The surface this nanobody covers on its target, a peptidase from Pseudomonadota, is a patch of strands rich in leucine and valine, bordered by loops carrying several acidic side chains.

Target: MSACAGSEPFALQVIGNSMMPEFPDGCIVIIEPDGVIKDGSYVVADTDEEVLLRRARTDGNKWWLEALEPGHPDIPSPGPTSMRGLVIQRAGRRRKDRKYYL

Starting nanobody: QVQLQESGGGLVQAGGSLRLSCATSTHTFSDYSMAWFRQAPGKEREFVAVLGRSGSYADYANSVKNRFTISRDNAKNTVYLQMNSLKPEDTAVYYCAAWRSGYGGIMLTGDVNWGQGTQVTVSS

The predicted pose of the binder on its target:
């Protein structure tokens, strides 16, 4: 039973170009489920149809999810309760491609 | 474990079209996100297209946008890659990939199912 699994960081691999240039295809992101999500945070978020890696945005009243590459529409969001976690690290195949967030 | 079988590759003239198919062995196909990758000799495998499990999310490599279309037919447990306006640089082995996590454009590391590949050769 993994009832507490959401409290541990986990790794995902990015597929595709929707978050170029920040998260190229094939890069690894580390997700902190308990991370504090703010305007501009990168998140793994539930939407009506898919779980996506996106930039979370807020104006203080509403939340939405943005891709970084053009051609992906913004998606309205209920906010952090619909998000599985915060990206805290990007890892690539090279050490110079690593980046920490927060 | 899901088995994936690609078909539809071959030799085609530049400017021509091919449709690749990737049939799956699972009755739960609708739970899978699907992608196509390709690998030319001496190069790293590269992303071509991804389609979410619902079919509403798709993304493409910039080099193939507006020429290639990924689609799925859940009744046939098959994903397709329609390739139009083919160029010699599209020559590669094309692999389909599938994962069950429901993630569109992201996946849990280590749980991707890969096909064996189908060769596409575009002559000038």
């Amino acid at each position: 039973m993994s009832a507490c699994a959401g409290s541990e960081p986990f790794a995902l691999q990015v597929i595709g170009n929707s978050m170029m240039p920040e998260f190229p295809d094939g890069c690894i992101v580390i997700i902190e489920p308990d991370g504090v999500i703010k305007d501009g945070s990168y998140v793994v978020a539930d939407t009506d149809e898919e779980v996506l890696l996106r930039r979370a945005r807020t104006d203080g009243n509403k939340w939405w999810l943005e891709a970084l590459e053009p051609g992906h529409p913004d998606i309205p969001s209920p906010g952090p309760t619909s998000m599985r976690g915060l990206v805290i690290q990007r890892a690539g195949r090279r050490r110079k491609d690593r980046k920490y967030y927060l | 474990q899901v088995q994936l079988q690609e078909s539809g590759g071959g030799l085609v003239q530049a400017g021509g079209s091919l449709r690749l198919s990737c049939a799956t062995s699972t009755h739960t196909f609708s739970d899978y996100s699907m992608a196509w990758f390709r690998q030319a000799p001496g190069k790293e495998r590269e992303f071509v297209a991804v389609l979410g499990r619902s079919g509403s999310y798709a993304d493409y490599a910039n080099s193939v946008k507006n020429r290639f279309t990924i689609s799925r037919d859940n009744a046939k447990n098959t994903v397709y890659l329609q390739m139009n306006s083919l160029k010699p640089e599209d020559t590669a082995v094309y692999y389909c990939a599938a994962w069950r996590s429901g993630y569109g454009g992201i996946m849990l590391t280590g749980d991707v199912n890969w096909g064996q590949g189908t060769q596409v050769t575009v002559s000038s």

Every structure and effect on binding here comes from a prediction model, not a laboratory test. Residues are numbered sequentially along each chain, not by an antibody scheme.

## Positions 54 to 59

Can you tell me what glutamate, arginine, serine and glycine in place of the binder's Ser54, Tyr57, Ala58 and Asp59 do to predicted affinity? They lower it sharply. In this CDR2 loop, Ser54 hydrogen-bonds to target Glu49 and Glu50, Tyr57 lies against target Glu50 and Leu52, and Asp59 bonds to the target backbone at Asn17 and Ser18. The mutant cannot be placed reliably, perhaps because it sacrifices these contacts and brings an acid toward two others. The starting nanobody remains the working design.

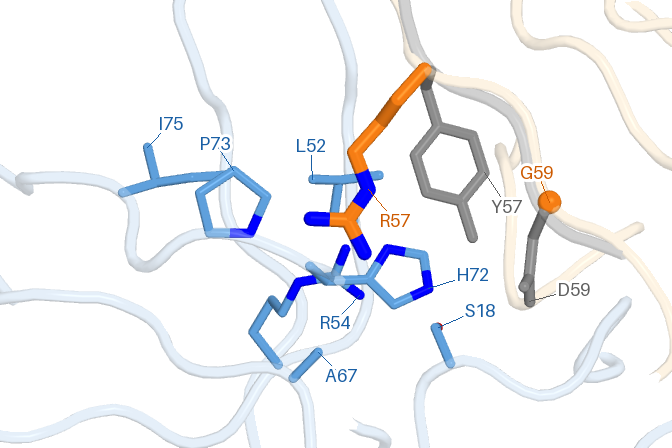
Arginine and glycine (orange) in place of Tyr57 and Asp59 (gray), laid onto the earlier pose near target Ser18, Leu52 and His72 (blue). Only one of the repeated predictions is pictured each time, with dashes for its possible hydrogen bonds; some don't hold up in repeat predictions, and the text doesn't count them.

## Positions 106 to 109

Should we order the mutant with leucine, tryptophan, arginine and glutamine in place of CDR3's Ile106, Met107, Leu108 and Thr109? Yes, predicted binding improves, and it becomes the working design. Leu106 occupies much the same nonpolar patch as isoleucine, against target Leu12, Val14, Val44 and Leu53. Trp107 keeps the backbone bond to target Gln13 and adds a hydrogen bond to that residue. Arg108 reaches target Phe10, while Gln109 loses threonine's packing. No single replacement can take the credit.

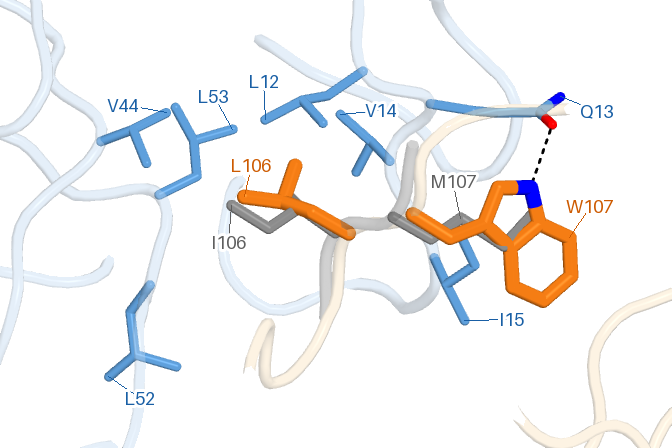
Leucine and tryptophan in place of Ile106 and Met107, with target Leu12, Gln13, Val14 and Ile15.

## Position 99

Would serine in place of Trp99 improve our hit? Yes, the predicted improvement is large, and we keep it. Neither side chain at this CDR3 position steadily touches the target, so direct contacts do not explain it. Elsewhere, binder Asp59 and Asn62 gain hydrogen bonds to target His72 and Glu69, while other contacts lapse. Removing bulk may let the loops settle differently.

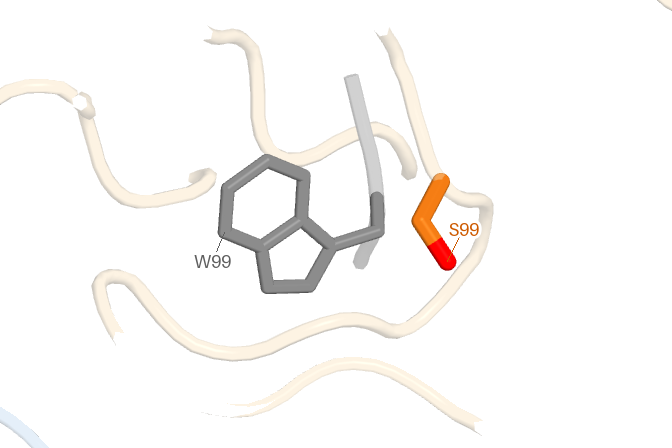
Serine in place of Trp99, with no target residue close enough to draw.

## Positions 57, 104, 105 and 108

Say we engineer aspartate, glutamine, proline and glutamate in place of Tyr57, Gly104, Gly105 and Arg108: gain, loss or no real change? A heavy predicted loss, with no dependable pose. Binder Gly104 and Gly105 make backbone hydrogen bonds with target Glu50 and Ile15. Proline, rigid and lacking an amide hydrogen, could disrupt these, and Asp57 would face the target's glutamates.

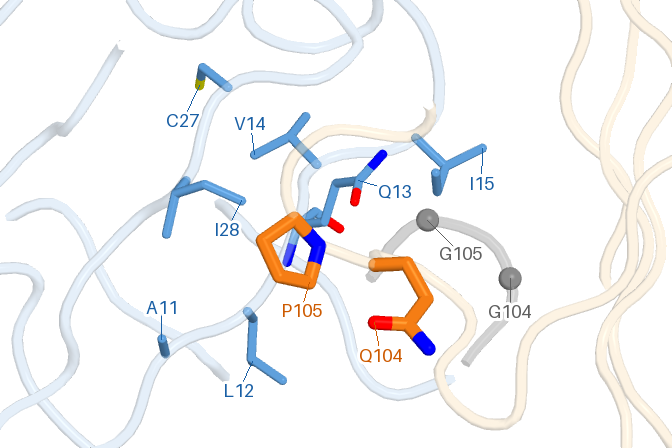
Glutamine and proline in place of Gly104 and Gly105, laid onto the earlier pose near target Gln13, Val14 and Ile15.

## Positions 56, 57, 103 and 110

Suppose glycine, methionine, asparagine and serine stand in place of Ser56, Tyr57, Tyr103 and Gly110. Is the binder poorer? Yes, far poorer in the prediction. Binder Ser56 and Gly110 only graze the target, and Met57 retains some of tyrosine's packing. Asn103 keeps target Val51 but loses contact with target Glu50 and the hydrogen bond to target Arg84, plausibly part of the cost.

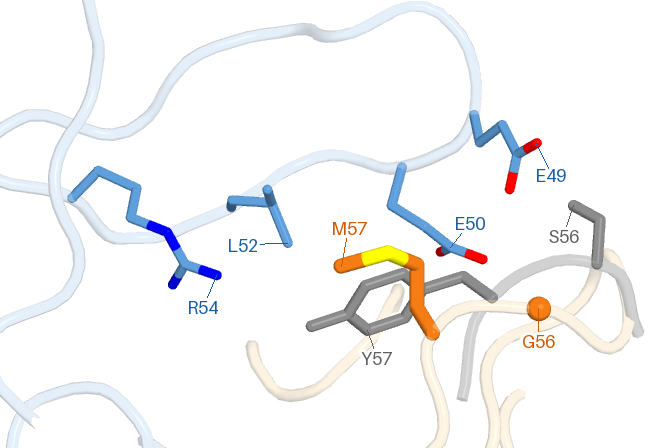
Glycine and methionine in place of Ser56 and Tyr57, with target Glu49, Glu50 and Leu52.

## Position 57

What does phenylalanine in place of Tyr57 do to computed affinity? It lowers it. The ring still meets target Glu50 and Leu52 but trades target Glu49 for Ser18. Only a hydroxyl is removed, so that group may help position the ring along this acidic edge.

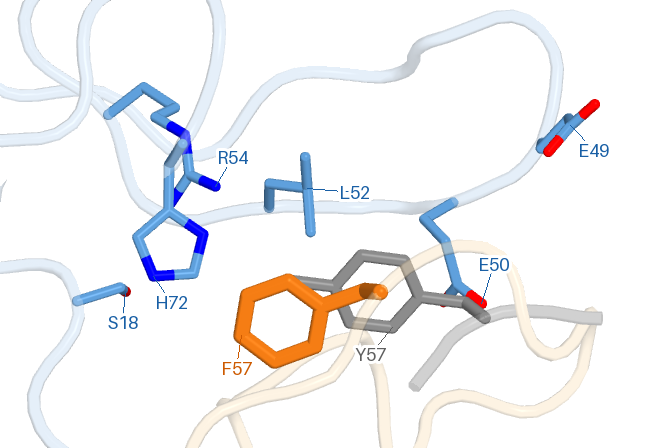
Phenylalanine in place of Tyr57, with target Ser18, Glu49, Glu50 and Leu52.

## Positions 52, 56, 57 and 104

If we order asparagine, alanine, isoleucine and lysine in place of Gly52, Ser56, Tyr57 and Gly104, should we expect better or worse binding? Far worse, by the prediction. Ile57 keeps target Glu49 but lets go of target Glu50 and Leu52, while Lys104 preserves the backbone bond to Glu50 and rests against it. The missing ring is a reasonable suspect, though it is not isolated here.

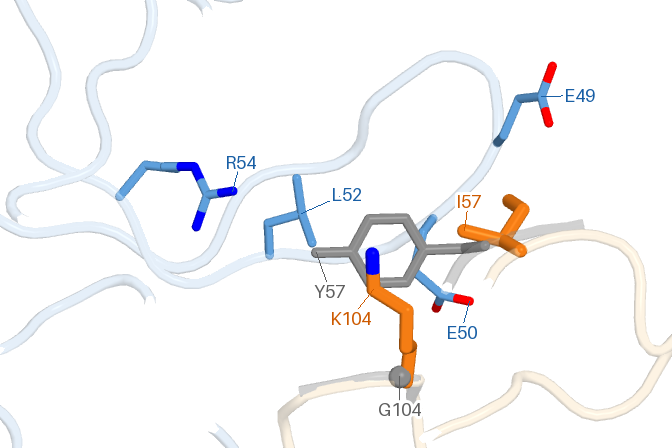
Isoleucine and lysine in place of Tyr57 and Gly104, with target Glu49, Glu50 and Leu52.

## Position 106

Would going back to isoleucine in place of Leu106 improve the working design? No, it is a predicted setback. Isoleucine holds target Leu12, Val44 and Leu53 but loses Val14 and Leu52. It branches closer to the backbone, which may fit the patch less well in this design.

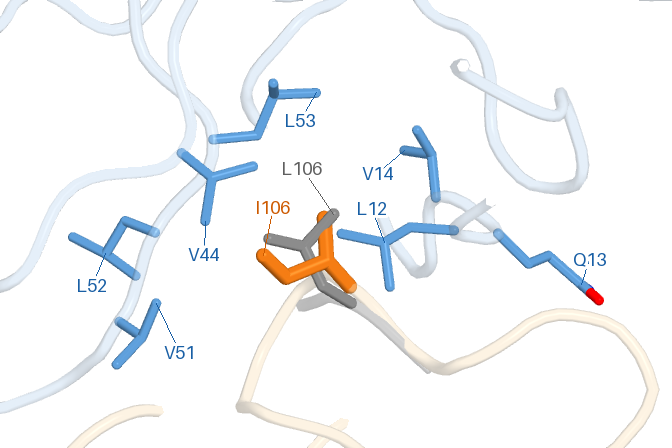
Isoleucine in place of Leu106, with target Leu12, Val14, Val44 and Leu52.

## Glycine at 103

Say we put glycine in place of Tyr103: does binding gain or lose? It loses, in the model. Tyrosine lays its ring against target Glu50 and Val51 and hydrogen-bonds to target Arg84. Glycine has no side chain to do either job, which probably explains the drop.

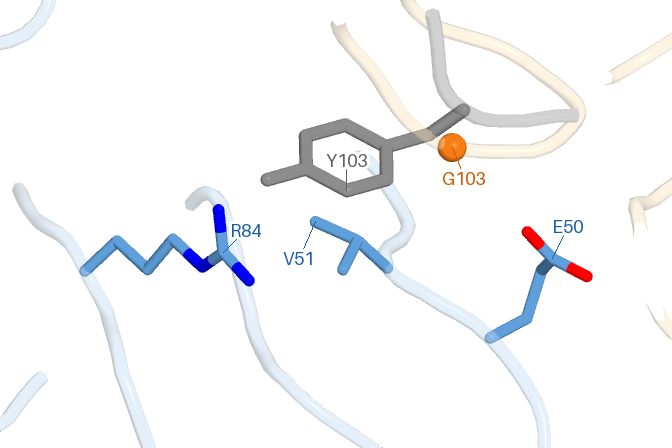
Glycine in place of Tyr103, with target Glu50, Val51 and Arg84.

## Position 52

Suppose asparagine alone stands in place of Gly52. Is this a poorer binder? No, it is predicted to be better, and we carry it forward. Glycine only brushes target Glu50, whereas asparagine nestles against it and forms a hydrogen bond. An amide donor suits a carboxylate, a benefit apparently masked by the accompanying replacements in the earlier mutant.

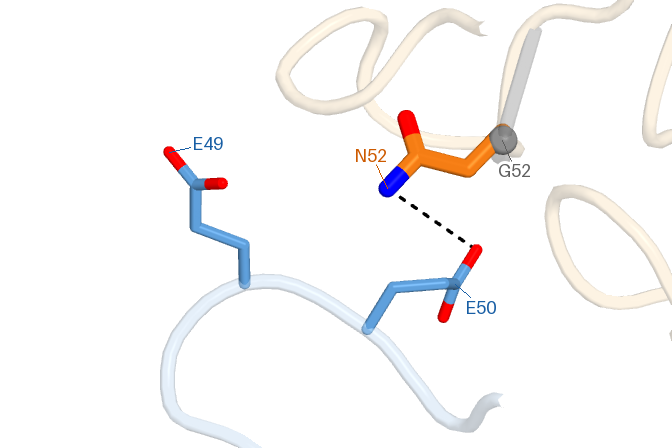
Asparagine in place of Gly52, with target Glu49 and Glu50.

## Arginine at 103

Tell me, what does arginine in place of Tyr103 do to affinity? It lowers the predicted affinity. Contact with target Val51 survives, but the hydrogen bond to target Arg84 gives way to two positive charges close together, which likely repel.

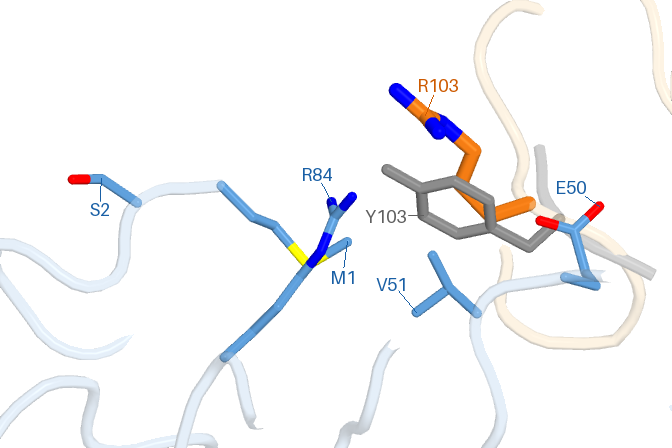
Arginine in place of Tyr103, with target Glu50, Val51 and Arg84.

## Position 56

Before we order glycine in place of Ser56, does it bind better or worse? Neither, predicted binding is about the same, so serine stays. It merely skims target Glu49, leaving little to lose.

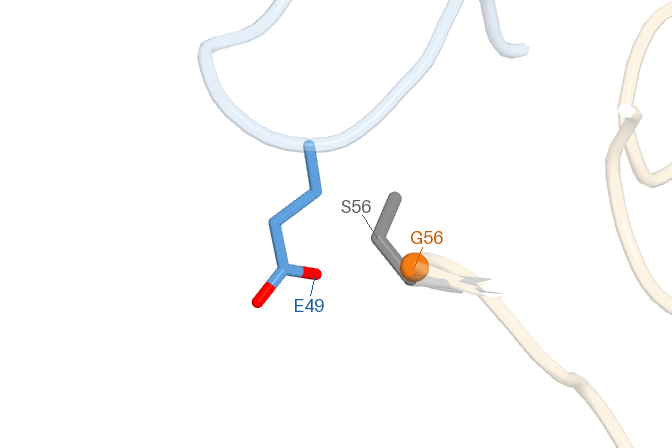
Glycine in place of Ser56, with target Glu49.

## Positions 57, 104, 106 and 108

Would valine, asparagine, aspartate and leucine in place of Tyr57, Gly104, Leu106 and Arg108 give us a better hit? No, a severe predicted setback, and the pose becomes uncertain. Binder Leu106 sits among the target's leucines and valines, where aspartate would have to shed water without finding a polar partner. Losing the Tyr57 ring may add to the penalty.

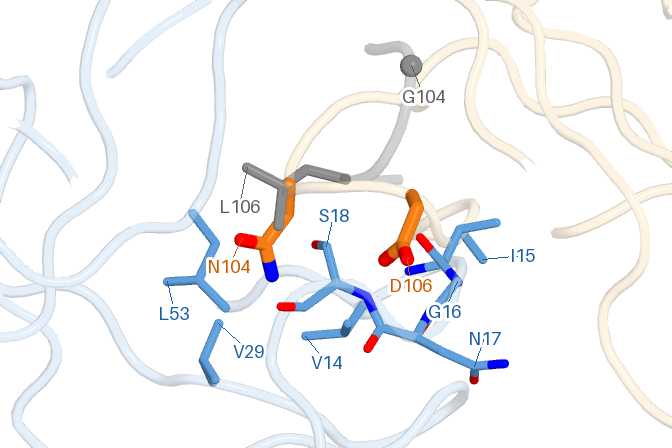
Asparagine and aspartate in place of Gly104 and Leu106, laid onto the earlier pose near target Val14, Ile15 and Leu53.

## Positions 103, 106, 109 and 112

Say we build in arginine, serine, tyrosine and threonine in place of Tyr103, Leu106, Gln109 and Val112: gain or loss? A large computed loss. With no trustworthy pose, we can only infer the causes. Arg103 is already unfavorable alone, and small, polar Ser106 would cover little of the nonpolar patch.

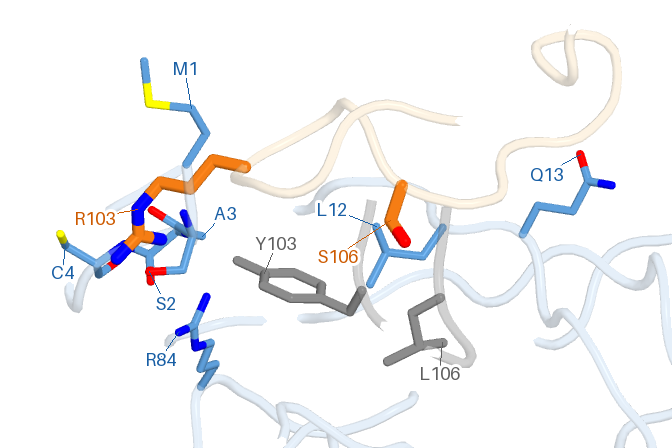
Arginine and serine in place of Tyr103 and Leu106, laid onto the earlier pose near target Leu12, Gln13 and Arg84.

## Isoleucine at 103

With isoleucine in place of Tyr103, does the nanobody become a poorer binder? Yes, it is predicted to. Isoleucine touches target Val51 but misses target Glu50 and cannot hydrogen-bond to target Arg84. Nonpolar bulk alone seems insufficient here.

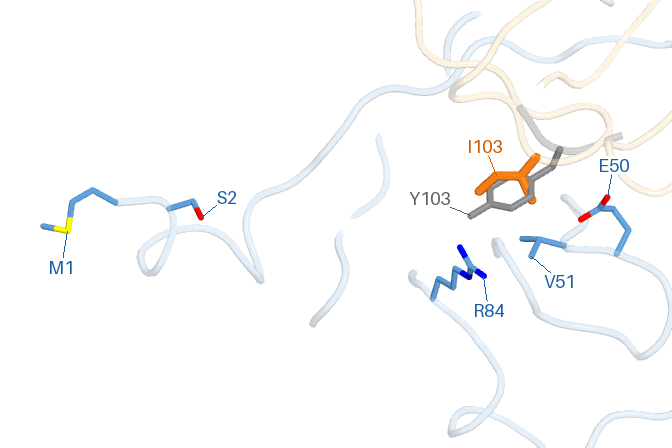
Isoleucine in place of Tyr103, with target Glu50, Val51 and Arg84.

## Positions 52, 105, 106 and 108

What do serine, valine, tryptophan and asparagine in place of Asn52, Gly105, Leu106 and Arg108 do to modelled affinity? They lower it greatly. Ser52 still bonds to target Glu50, but the pose shifts. Val105 takes over part of leucine's patch, Trp106 pairs with target Gln13, and the backbone bonds from binder positions 104 and 105 disappear. The added bulk appears to push CDR3 out of register.

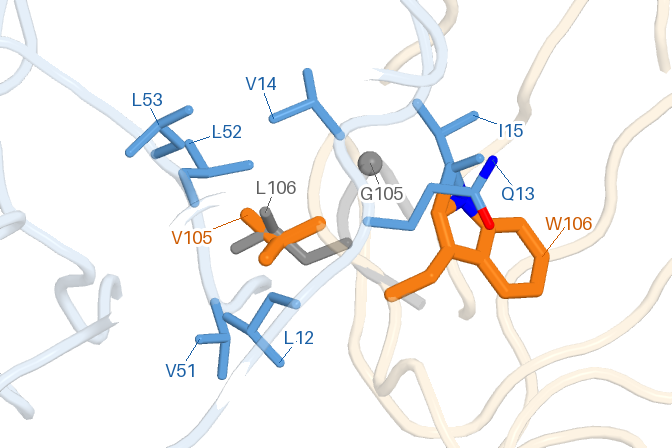
Valine and tryptophan in place of Gly105 and Leu106, with target Leu12, Gln13, Ile15 and Leu53.

## Threonine at 59

Is threonine in place of Asp59 worth ordering for tighter binding? No, predicted binding is about the same, and aspartate stays. The hydrogen bond to target His72 vanishes without evident cost, perhaps because water serves as well.

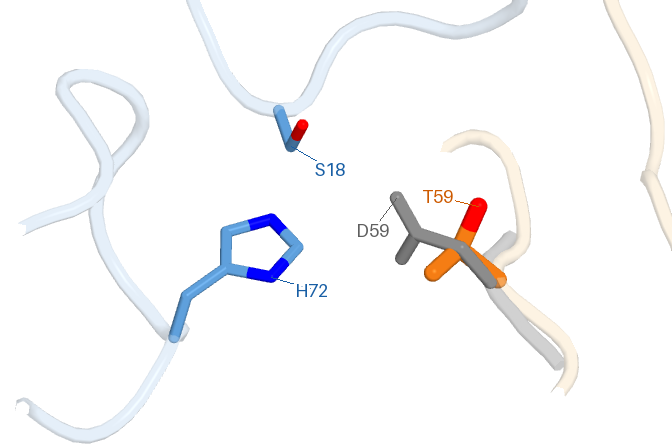
Threonine in place of Asp59, with target Ser18 and His72.

## Asparagine at 59

Would asparagine in place of Asp59 improve the working design? No, it is a lateral change in the prediction, and we leave it aside. The neutral amide only grazes target Ser18 and His72, again suggesting that aspartate's charge and hydrogen bond contribute little.

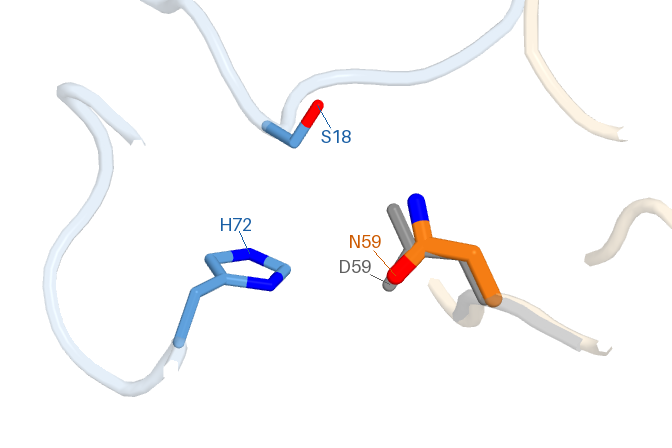
Asparagine in place of Asp59, with target Ser18 and His72.

## Position 106 revisited

Say we engineer isoleucine in place of Leu106 now that the binder carries Asn52: gain, loss or no real change? No real change is predicted, so leucine stays. Isoleucine keeps target Leu12, Val44 and Val51 but gives up Val14, Leu52 and Leu53. The contacts do not explain why this replacement costs less than before.

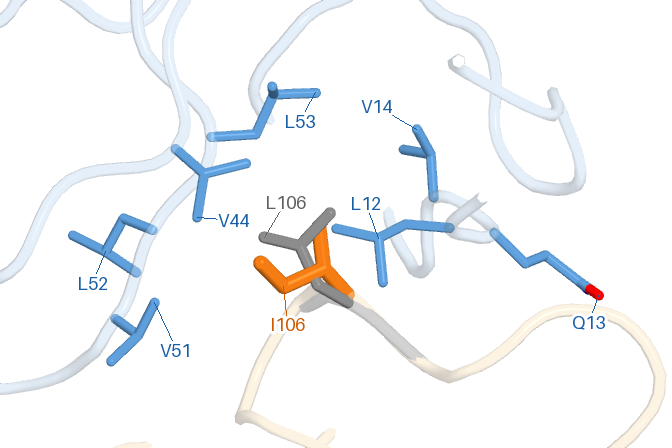
Isoleucine in place of Leu106, with target Leu12, Val14, Val44 and Val51.

## What this target wants

The best design carries Asn52, Ser99, Leu106, Trp107, Arg108 and Gln109, and is predicted to bind far better than the start, with a confidently modelled interface.

Its sequence: QVQLQESGGGLVQAGGSLRLSCATSTHTFSDYSMAWFRQAPGKEREFVAVLNRSGSYADYANSVKNRFTISRDNAKNTVYLQMNSLKPEDTAVYYCAASRSGYGGLWRQGDVNWGQGTQVTVSS

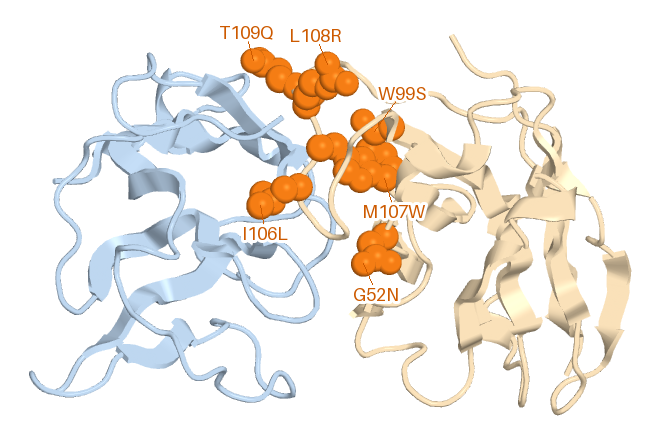
The final complex, with the target pale blue, the binder pale orange and side chains that differ from the start as orange spheres.

The predictions favor a CDR3 whose backbone bonds to target Glu50, Ile15 and Gln13 through Gly104, Gly105 and Trp107. They favor a medium-sized nonpolar side chain at binder position 106, where leucine matches or beats isoleucine, tyrosine at 103 to span target Val51 and Arg84, and serine over tryptophan at 99. In CDR2, they favor asparagine at 52 as a hydrogen-bond partner for target Glu50, and tyrosine, hydroxyl included, at 57. Binder positions 56 and 59 tolerate the single replacements tried. The predictions argue against positive charge at 103 and, less certainly because the evidence comes from combined replacements, against losing the glycines at 104 and 105 or putting polar or oversized side chains at 106.